# Nanobody substitutions against an Ilumatobacter DUF721 protein

The target was the DUF721 domain-containing protein from Ilumatobacter.

Target sequence: MDDPVPITRSLDNIMKSLRGTDRIQVGGLFSKWDDAVGAQISAHVKPIKLDKGTLLVEADEAAWATQVKFLSDTIISRLHDVARVDIDRVEVRVKSARRGR

Starting nanobody, numbered sequentially along the chain: DVQLVESGGGLVQPGGSLRLSCAASGFTFSRNLMSWFRQAPGKEREFIGAIDLSGRSAYYAVSEKGRFTISRDNSKNTLYLQMNSLRPEDTAVYYCAAGLVVSPGNDFSLVDYWGQGTLVTVSS

Predicted complex (target, then binder):
Amino acid sequence: MDDPVPITRSLDNIMKSLRGTDRIQVGGLFSKWDDAVGAQISAHVKPIKLDKGTLLVEADEAAWATQVKFLSDTIISRLHDVARVDIDRVEVRVKSARRGR
Amino acid sequence: DVQLVESGGGLVQPGGSLRLSCAASGFTFSRNLMSWFRQAPGKEREFIGAIDLSGRSAYYAVSEKGRFTISRDNSKNTLYLQMNSLRPEDTAVYYCAAGLVVSPGNDFSLVDYWGQGTLVTVSS
């Protein structure tokens, strides 16, 4: 009893052209983030945006960014399975004290 | 019917080497992070290391740096642990695991499947 997952080329190109639908799917990702990555990652790493198949996340310190970089493929796989969203890559930034937005 | 079956444990002398295998079935092996753990008598289960889905990148607990090597063969649904320069304190039951493992903070609650373990004894 599987819903067929559409075979897509690159999520990022399609996401740009389907902005309204993309927001609903991205909202599903953000609501399922905790389930996909677990309590420890979700407490220290927040999803920021999904753009052109790249999920940008922000870690609260360097050690968590290192962990997320190692886990990138695992996180992509879990987002597919848990949130039904296809991501090509994860980029991680470390939150700086009062730098940028 | 998910199964993780470790093998290759046994008695080995200090300084020796041992290669453990973990045969997986009942799930899509190539889409899962795989990890090794061990548990010595009277101790808590200890994370050894994890290997990503492709087998290209592995992460190790600091205490095991340099002596242990994790690898996987996705065509055989098998995870491996090569242990070199074994010491008596390496005596433990060794477990393979499938699922998300977060070693900062020791969060193993998202491990989906555990093996039953294989005993490694390092003794003269």

Every structure here, and every gain, loss or tie, was computed rather than measured.

## I51N + A58W

With I51N + A58W, predicted affinity decreased relative to the start. Both CDR2 residues had only grazed target Phe70, and the variant could not be placed reliably on the target. Position 51 usually faces into the nanobody fold, so a polar asparagine may have unsettled the loop, although the bulky tryptophan could also have been responsible.

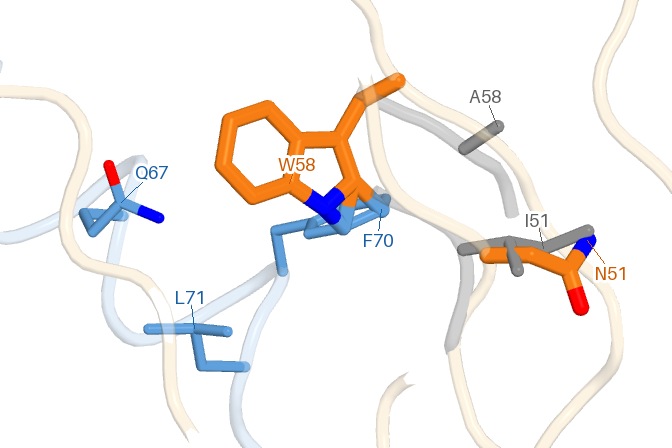
I51N and A58W beside target Gln67, Phe70 and Leu71, with old side chains gray, new ones orange and target residues blue. These views use one predicted model apiece and draw its polar contacts as dashes; the text goes by what most predictions agree on, which may be fewer bonds.

## L33M + Y59W

L33M + Y59W came out behind the start in the prediction. Leu33 in CDR1 had rested against target Phe70, Leu71 and Thr74, and Tyr59 in CDR2 against the same phenylalanine. Longer or larger side chains may have crowded that ring, but the new pose was too uncertain to tell.

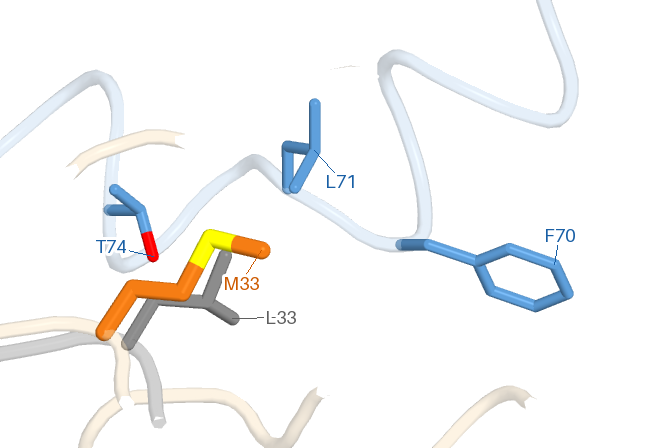
L33M with target Phe70, Leu71 and Thr74.

## A58V

A58V left predicted affinity about the same and was not kept. Valine, like alanine, only brushed target Phe70, although neighboring Ser57 in CDR2 now lay against the ring. The extra hydrophobic bulk apparently found little to cover.

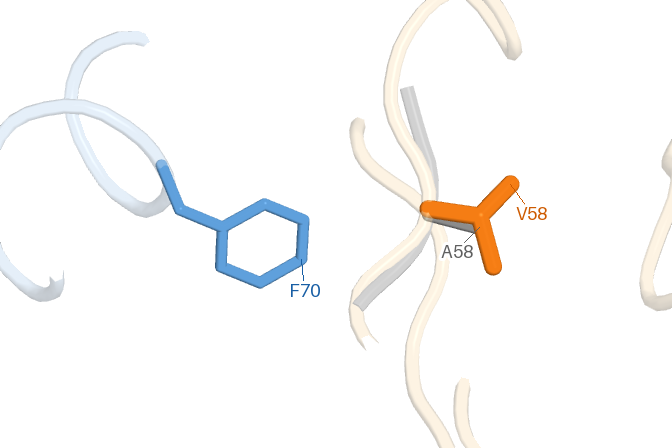
A58V next to target Phe70.

## L53E

The L53E variant was predicted to bind more tightly and became the working design. In CDR2, leucine had simply leaned on target Asp73 and Thr74. Glutamate kept the Asp73 contact and hydrogen-bonded to the side chain and backbone of Thr74. Those bonds presumably outweighed both the like charge of Asp73 and a lost contact between binder Leu33 and target Leu71.

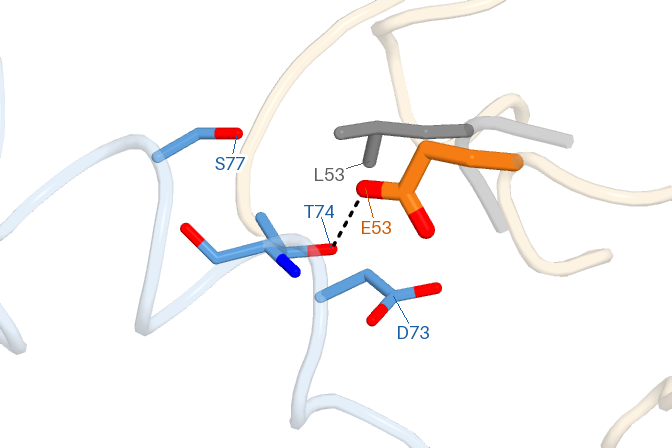
L53E with target Asp73, Thr74 and Ser77.

## E53K + L110V

E53K + L110V made the modelled interaction much weaker, with no dependable pose. Lysine might seem a natural partner for target Asp73, but it cannot accept hydrogen bonds from Thr74 as glutamate can. Valine also shortened a CDR3 side chain that had reached target Val37 and Arg78, so either loss could have mattered.

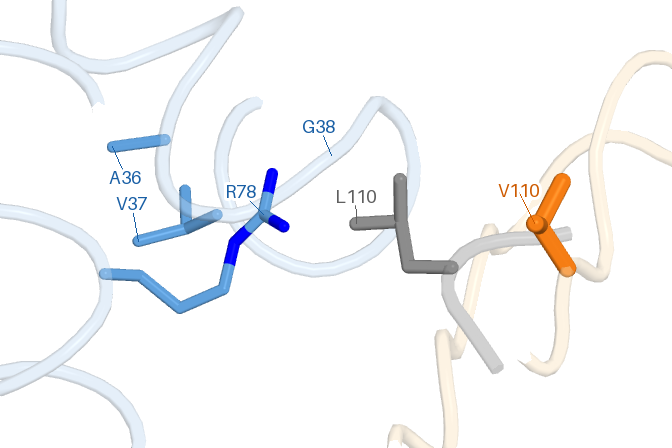
L110V, overlaid on the earlier pose, with target Ala36, Val37, Gly38 and Arg78.

## I51F + G105L

Predicted affinity fell sharply with I51F + G105L. Binder Ile51 had made only glancing contact with target Phe70, as had Gly105 in CDR3 with target Gln40. The added bulk may have distorted either loop, but there was no trustworthy complex to inspect.

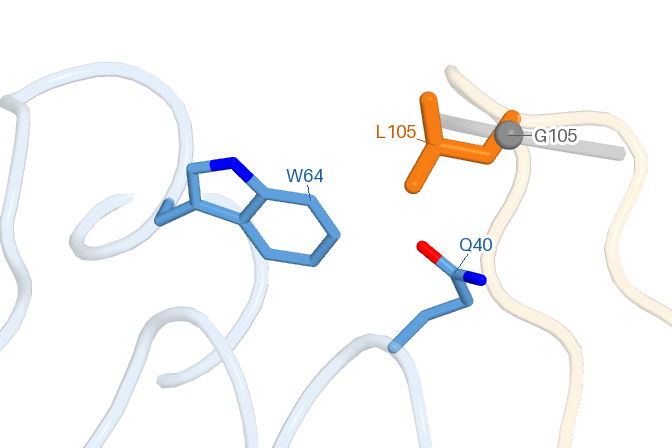
G105L near target Gln40 and Trp64.

## V101I + G105A

V101I + G105A was expected to be a much weaker binder. In CDR3, Ile101 skimmed target Gln67 and Leu71 as valine had, while Ala105 settled against target Gln40 and Trp64. Binder Ser103 gained a backbone hydrogen bond to target Gln67, and binder Leu100 lost target Val37. This mixed exchange did not explain so large a drop.

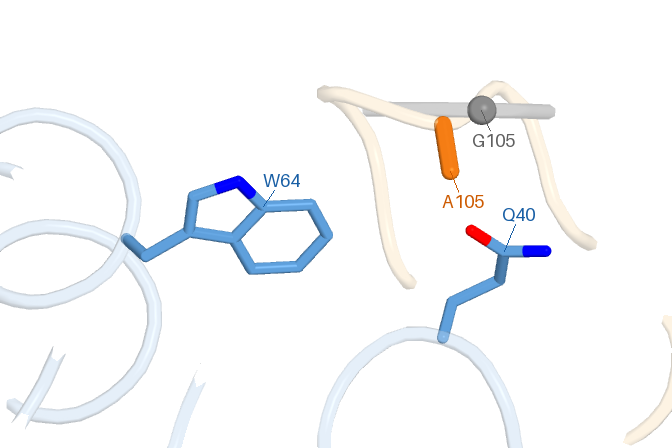
G105A with target Gln40 and Trp64.

## L100M + D107Y

L100M + D107Y finished far behind in the prediction, without a reliable pose. In CDR3, Leu100 had nestled among target Val37, Leu71, Thr74 and Arg78, and Asp107 had lain against target Gln40. Flexible methionine may have fitted that partly hydrophobic patch less well, or tyrosine may have been too large for its site.

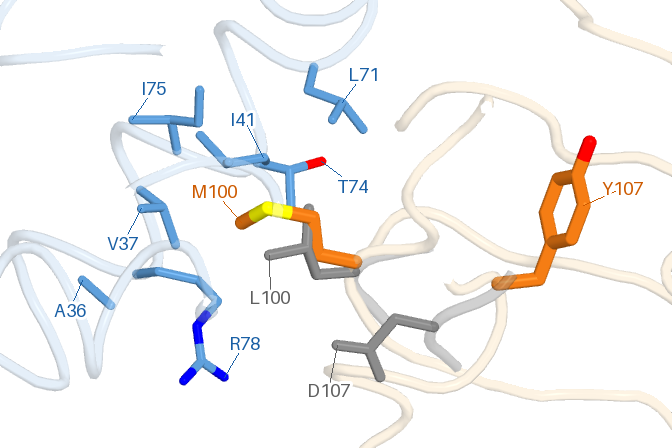
L100M and D107Y with target Ala36, Val37, Ile41, Leu71, Thr74, Ile75 and Arg78.

## D52N + Y59T

With D52N + Y59T, predicted affinity increased greatly, and both CDR2 substitutions joined the working design. The contacts hardly showed why: Asn52 grazed target Phe70 as aspartate had, and Thr59 replaced tyrosine against the ring. Removing a negative charge near binder Glu53 and target Asp73 may have helped, as may giving Phe70 a smaller neighbor, but neither change was tested alone.

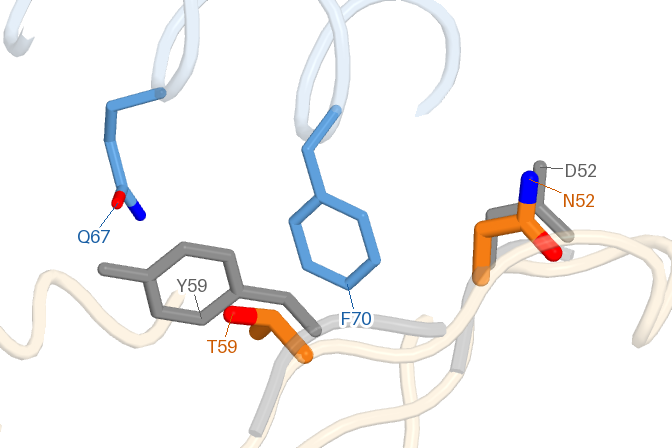
D52N and Y59T with target Gln67 and Phe70.

## N52F

The N52F variant was predicted to bind far more weakly. Binder Asn52 had sat at the edge of target Phe70, where a second ring might have stacked. No convincing pose emerged, suggesting that this part of CDR2 lacked room for one.

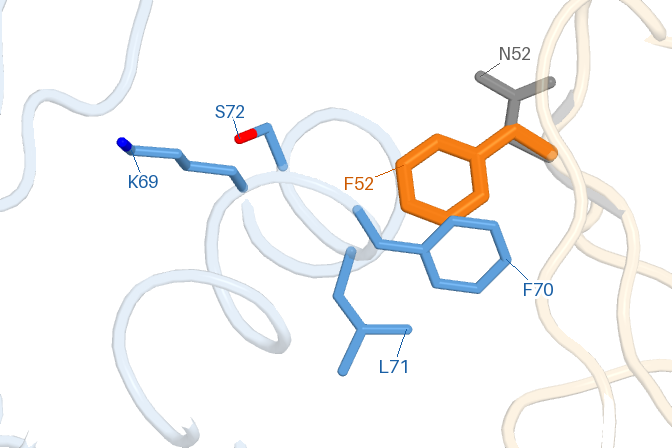
N52F, overlaid on the earlier pose, with target Lys69, Phe70, Leu71 and Ser72.

## D112Y

D112Y weakened the modelled interaction greatly and left the pose uncertain. Asp112 in CDR3 had scarcely touched target Arg78, but opposite charges attract over a distance, and tyrosine may have forfeited that attraction.

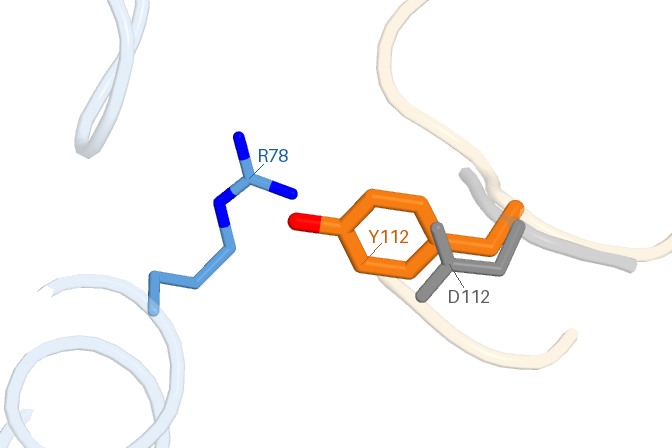
D112Y, overlaid on the earlier pose, with target Arg78.

## G105S

G105S came out level in the prediction, so glycine stayed. Serine made fuller contact with target Gln40. Elsewhere in CDR3, Leu100 traded target Val37 and Leu71 for Ile41, and Pro104 lost target Trp64. Gains and losses may have cancelled, and glycine itself appeared not to be essential.

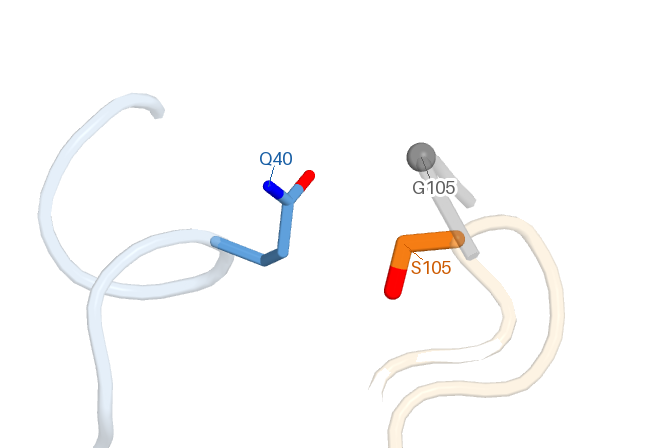
G105S beside target Gln40.

## E53Q

Predicted affinity decreased with E53Q. The binder's glutamine still met target Asp73, now without charge repulsion, and still hydrogen-bonded to the Thr74 side chain, but the bond to that residue's backbone was gone. The carboxylate's hydrogen bonding thus seemed worth its electrostatic cost.

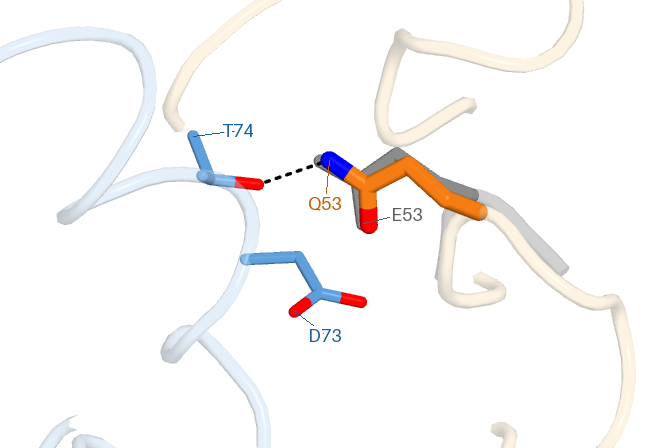
E53Q with target Asp73 and Thr74.

## E53F + D107R

E53F + D107R gave what was expected to be a far weaker binder, with no settled pose. Phenylalanine could not reproduce the glutamate's hydrogen bonds to target Thr74, while arginine put a longer, oppositely charged side chain where aspartate had met target Gln40. Their effects could not be separated.

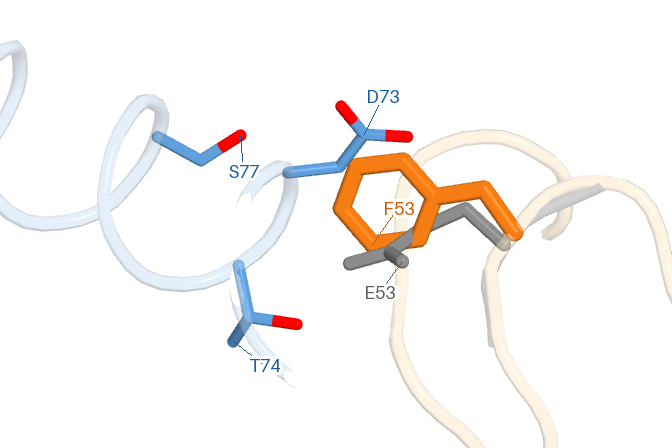
E53F, overlaid on the earlier pose, with target Asp73, Thr74 and Ser77.

## E53D + S103G

The modelled interaction became much weaker with E53D + S103G, and its geometry was unresolved. Aspartate kept the charge but may have been too short to reach target Thr74. Binder Ser103 had only lightly touched target Gln67, though glycine there could have loosened CDR3.

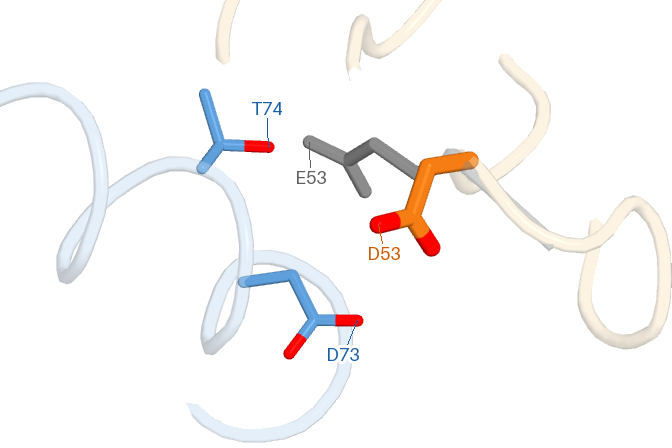
E53D, overlaid on the earlier pose, with target Asp73 and Thr74.

## A50D + L100I

A50D + L100I was predicted to bind much more weakly and could not be positioned with confidence. Ala50 in CDR2 had sat against target Phe70, where burying a charge would probably be costly. Isoleucine branches closer to the backbone than leucine and may also have fitted poorly among target Val37, Leu71, Thr74 and Arg78.

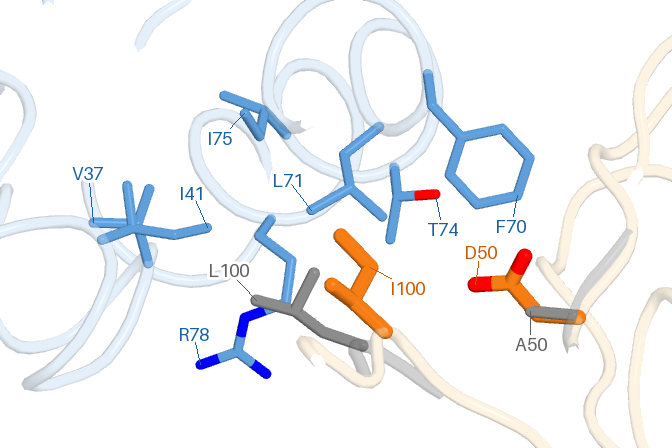
A50D and L100I, overlaid on the earlier pose, with target Val37, Ile41, Phe70, Leu71, Thr74, Ile75 and Arg78.

## P104L

P104L came out ahead in the prediction and entered the working design. Leucine kept proline's contacts with target Trp64 and Gln67 and extended to Ala63. The backbone at both Ser103 and Leu104 in CDR3 also gained hydrogen bonds to target Gln67. Replacing proline frees a backbone amide and relaxes the loop, which plausibly let it fit the target helix more closely.

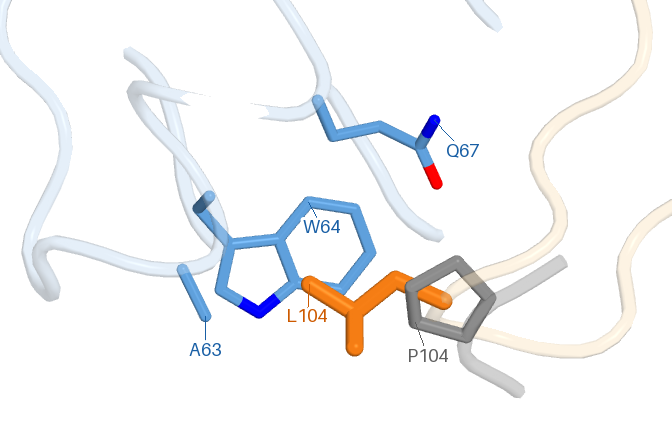
P104L with target Ala63, Trp64 and Gln67.

## L100A + D107I

With L100A + D107I, predicted affinity dropped steeply and no credible pose remained. Alanine removed most of the side chain that had bridged target Val37, Leu71, Thr74 and Arg78, while isoleucine offered a nonpolar group to polar target Gln40. Both could have contributed.

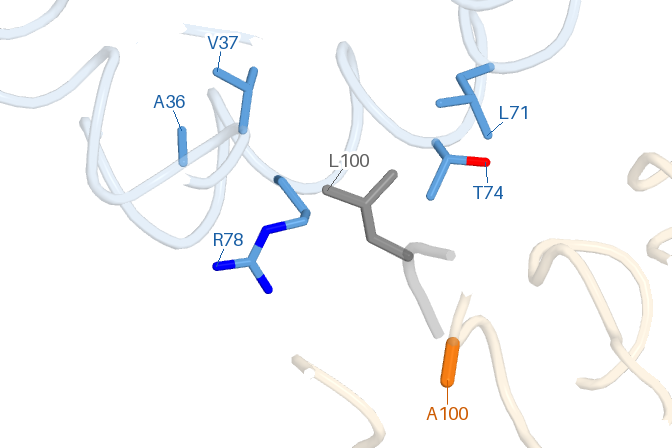
L100A, overlaid on the earlier pose, with target Ala36, Val37, Leu71, Thr74 and Arg78.

## S57Y + T59H

S57Y + T59H fell far behind the working design in the prediction. Both CDR2 positions lay against target Phe70 before and after, so the contacts gave no explanation. Crowding by the larger side chains was one possibility.

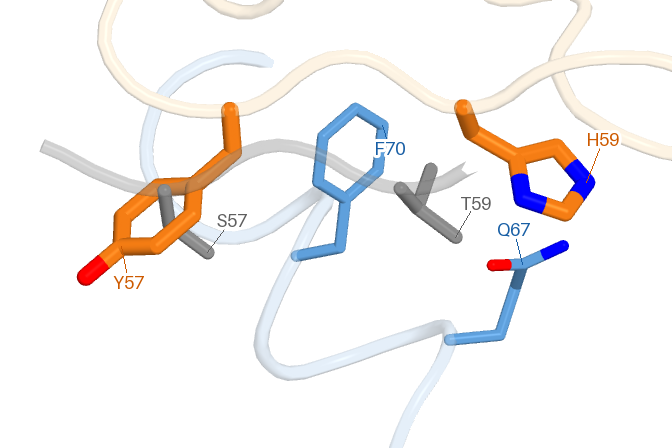
S57Y and T59H with target Gln67 and Phe70.

## D52N + L53E + Y59T + P104L

The best design overall carried D52N + L53E + Y59T + P104L. It was predicted to bind far more tightly than the start, with a confidently modelled interface.

Final sequence: DVQLVESGGGLVQPGGSLRLSCAASGFTFSRNLMSWFRQAPGKEREFIGAINESGRSATYAVSEKGRFTISRDNSKNTLYLQMNSLRPEDTAVYYCAAGLVVSLGNDFSLVDYWGQGTLVTVSS

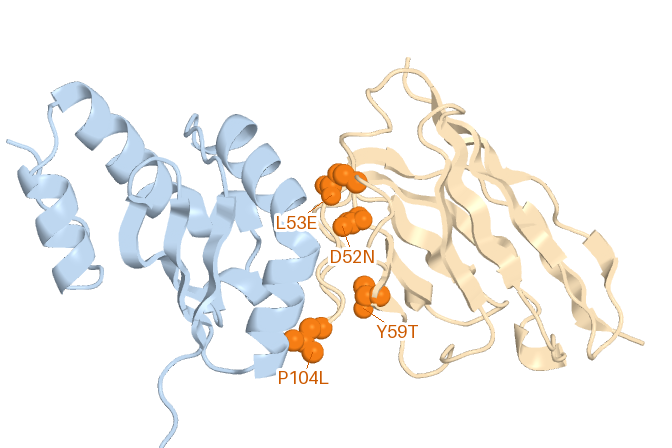
The final complex, with the target pale blue, the binder pale orange and the side chains changed by D52N + L53E + Y59T + P104L as orange spheres.

## What the predictions favored

On this mostly helical site, the predictions favored modest, uncharged side chains around target Phe70: binder Leu33, Ala50, Ser57 and Thr59, with Asn52 at the edge. At binder position 53 they preferred glutamate to leucine or glutamine, apparently for its hydrogen bonds to target Thr74, despite nearby Asp73.

In CDR3, the favored arrangement was largely hydrophobic. Leu100 lay among target Val37, Leu71, Thr74 and Arg78, Val102 against target Ile41 and Trp64, and Leu104 against target Ala63 and Trp64. Binder Ser103 and the Leu104 backbone added hydrogen bonds to target Gln67, and binder Asp107 met target Gln40.

The clearest things to avoid in the binder were phenylalanine at 52 and tyrosine in place of Asp112, each a large predicted loss at a position with little direct contact. New rings at 57 to 59, a charge at 50, and replacements of Ile51, Leu100 or Asp107 were also disfavored, though only in paired substitutions, which left their individual costs uncertain.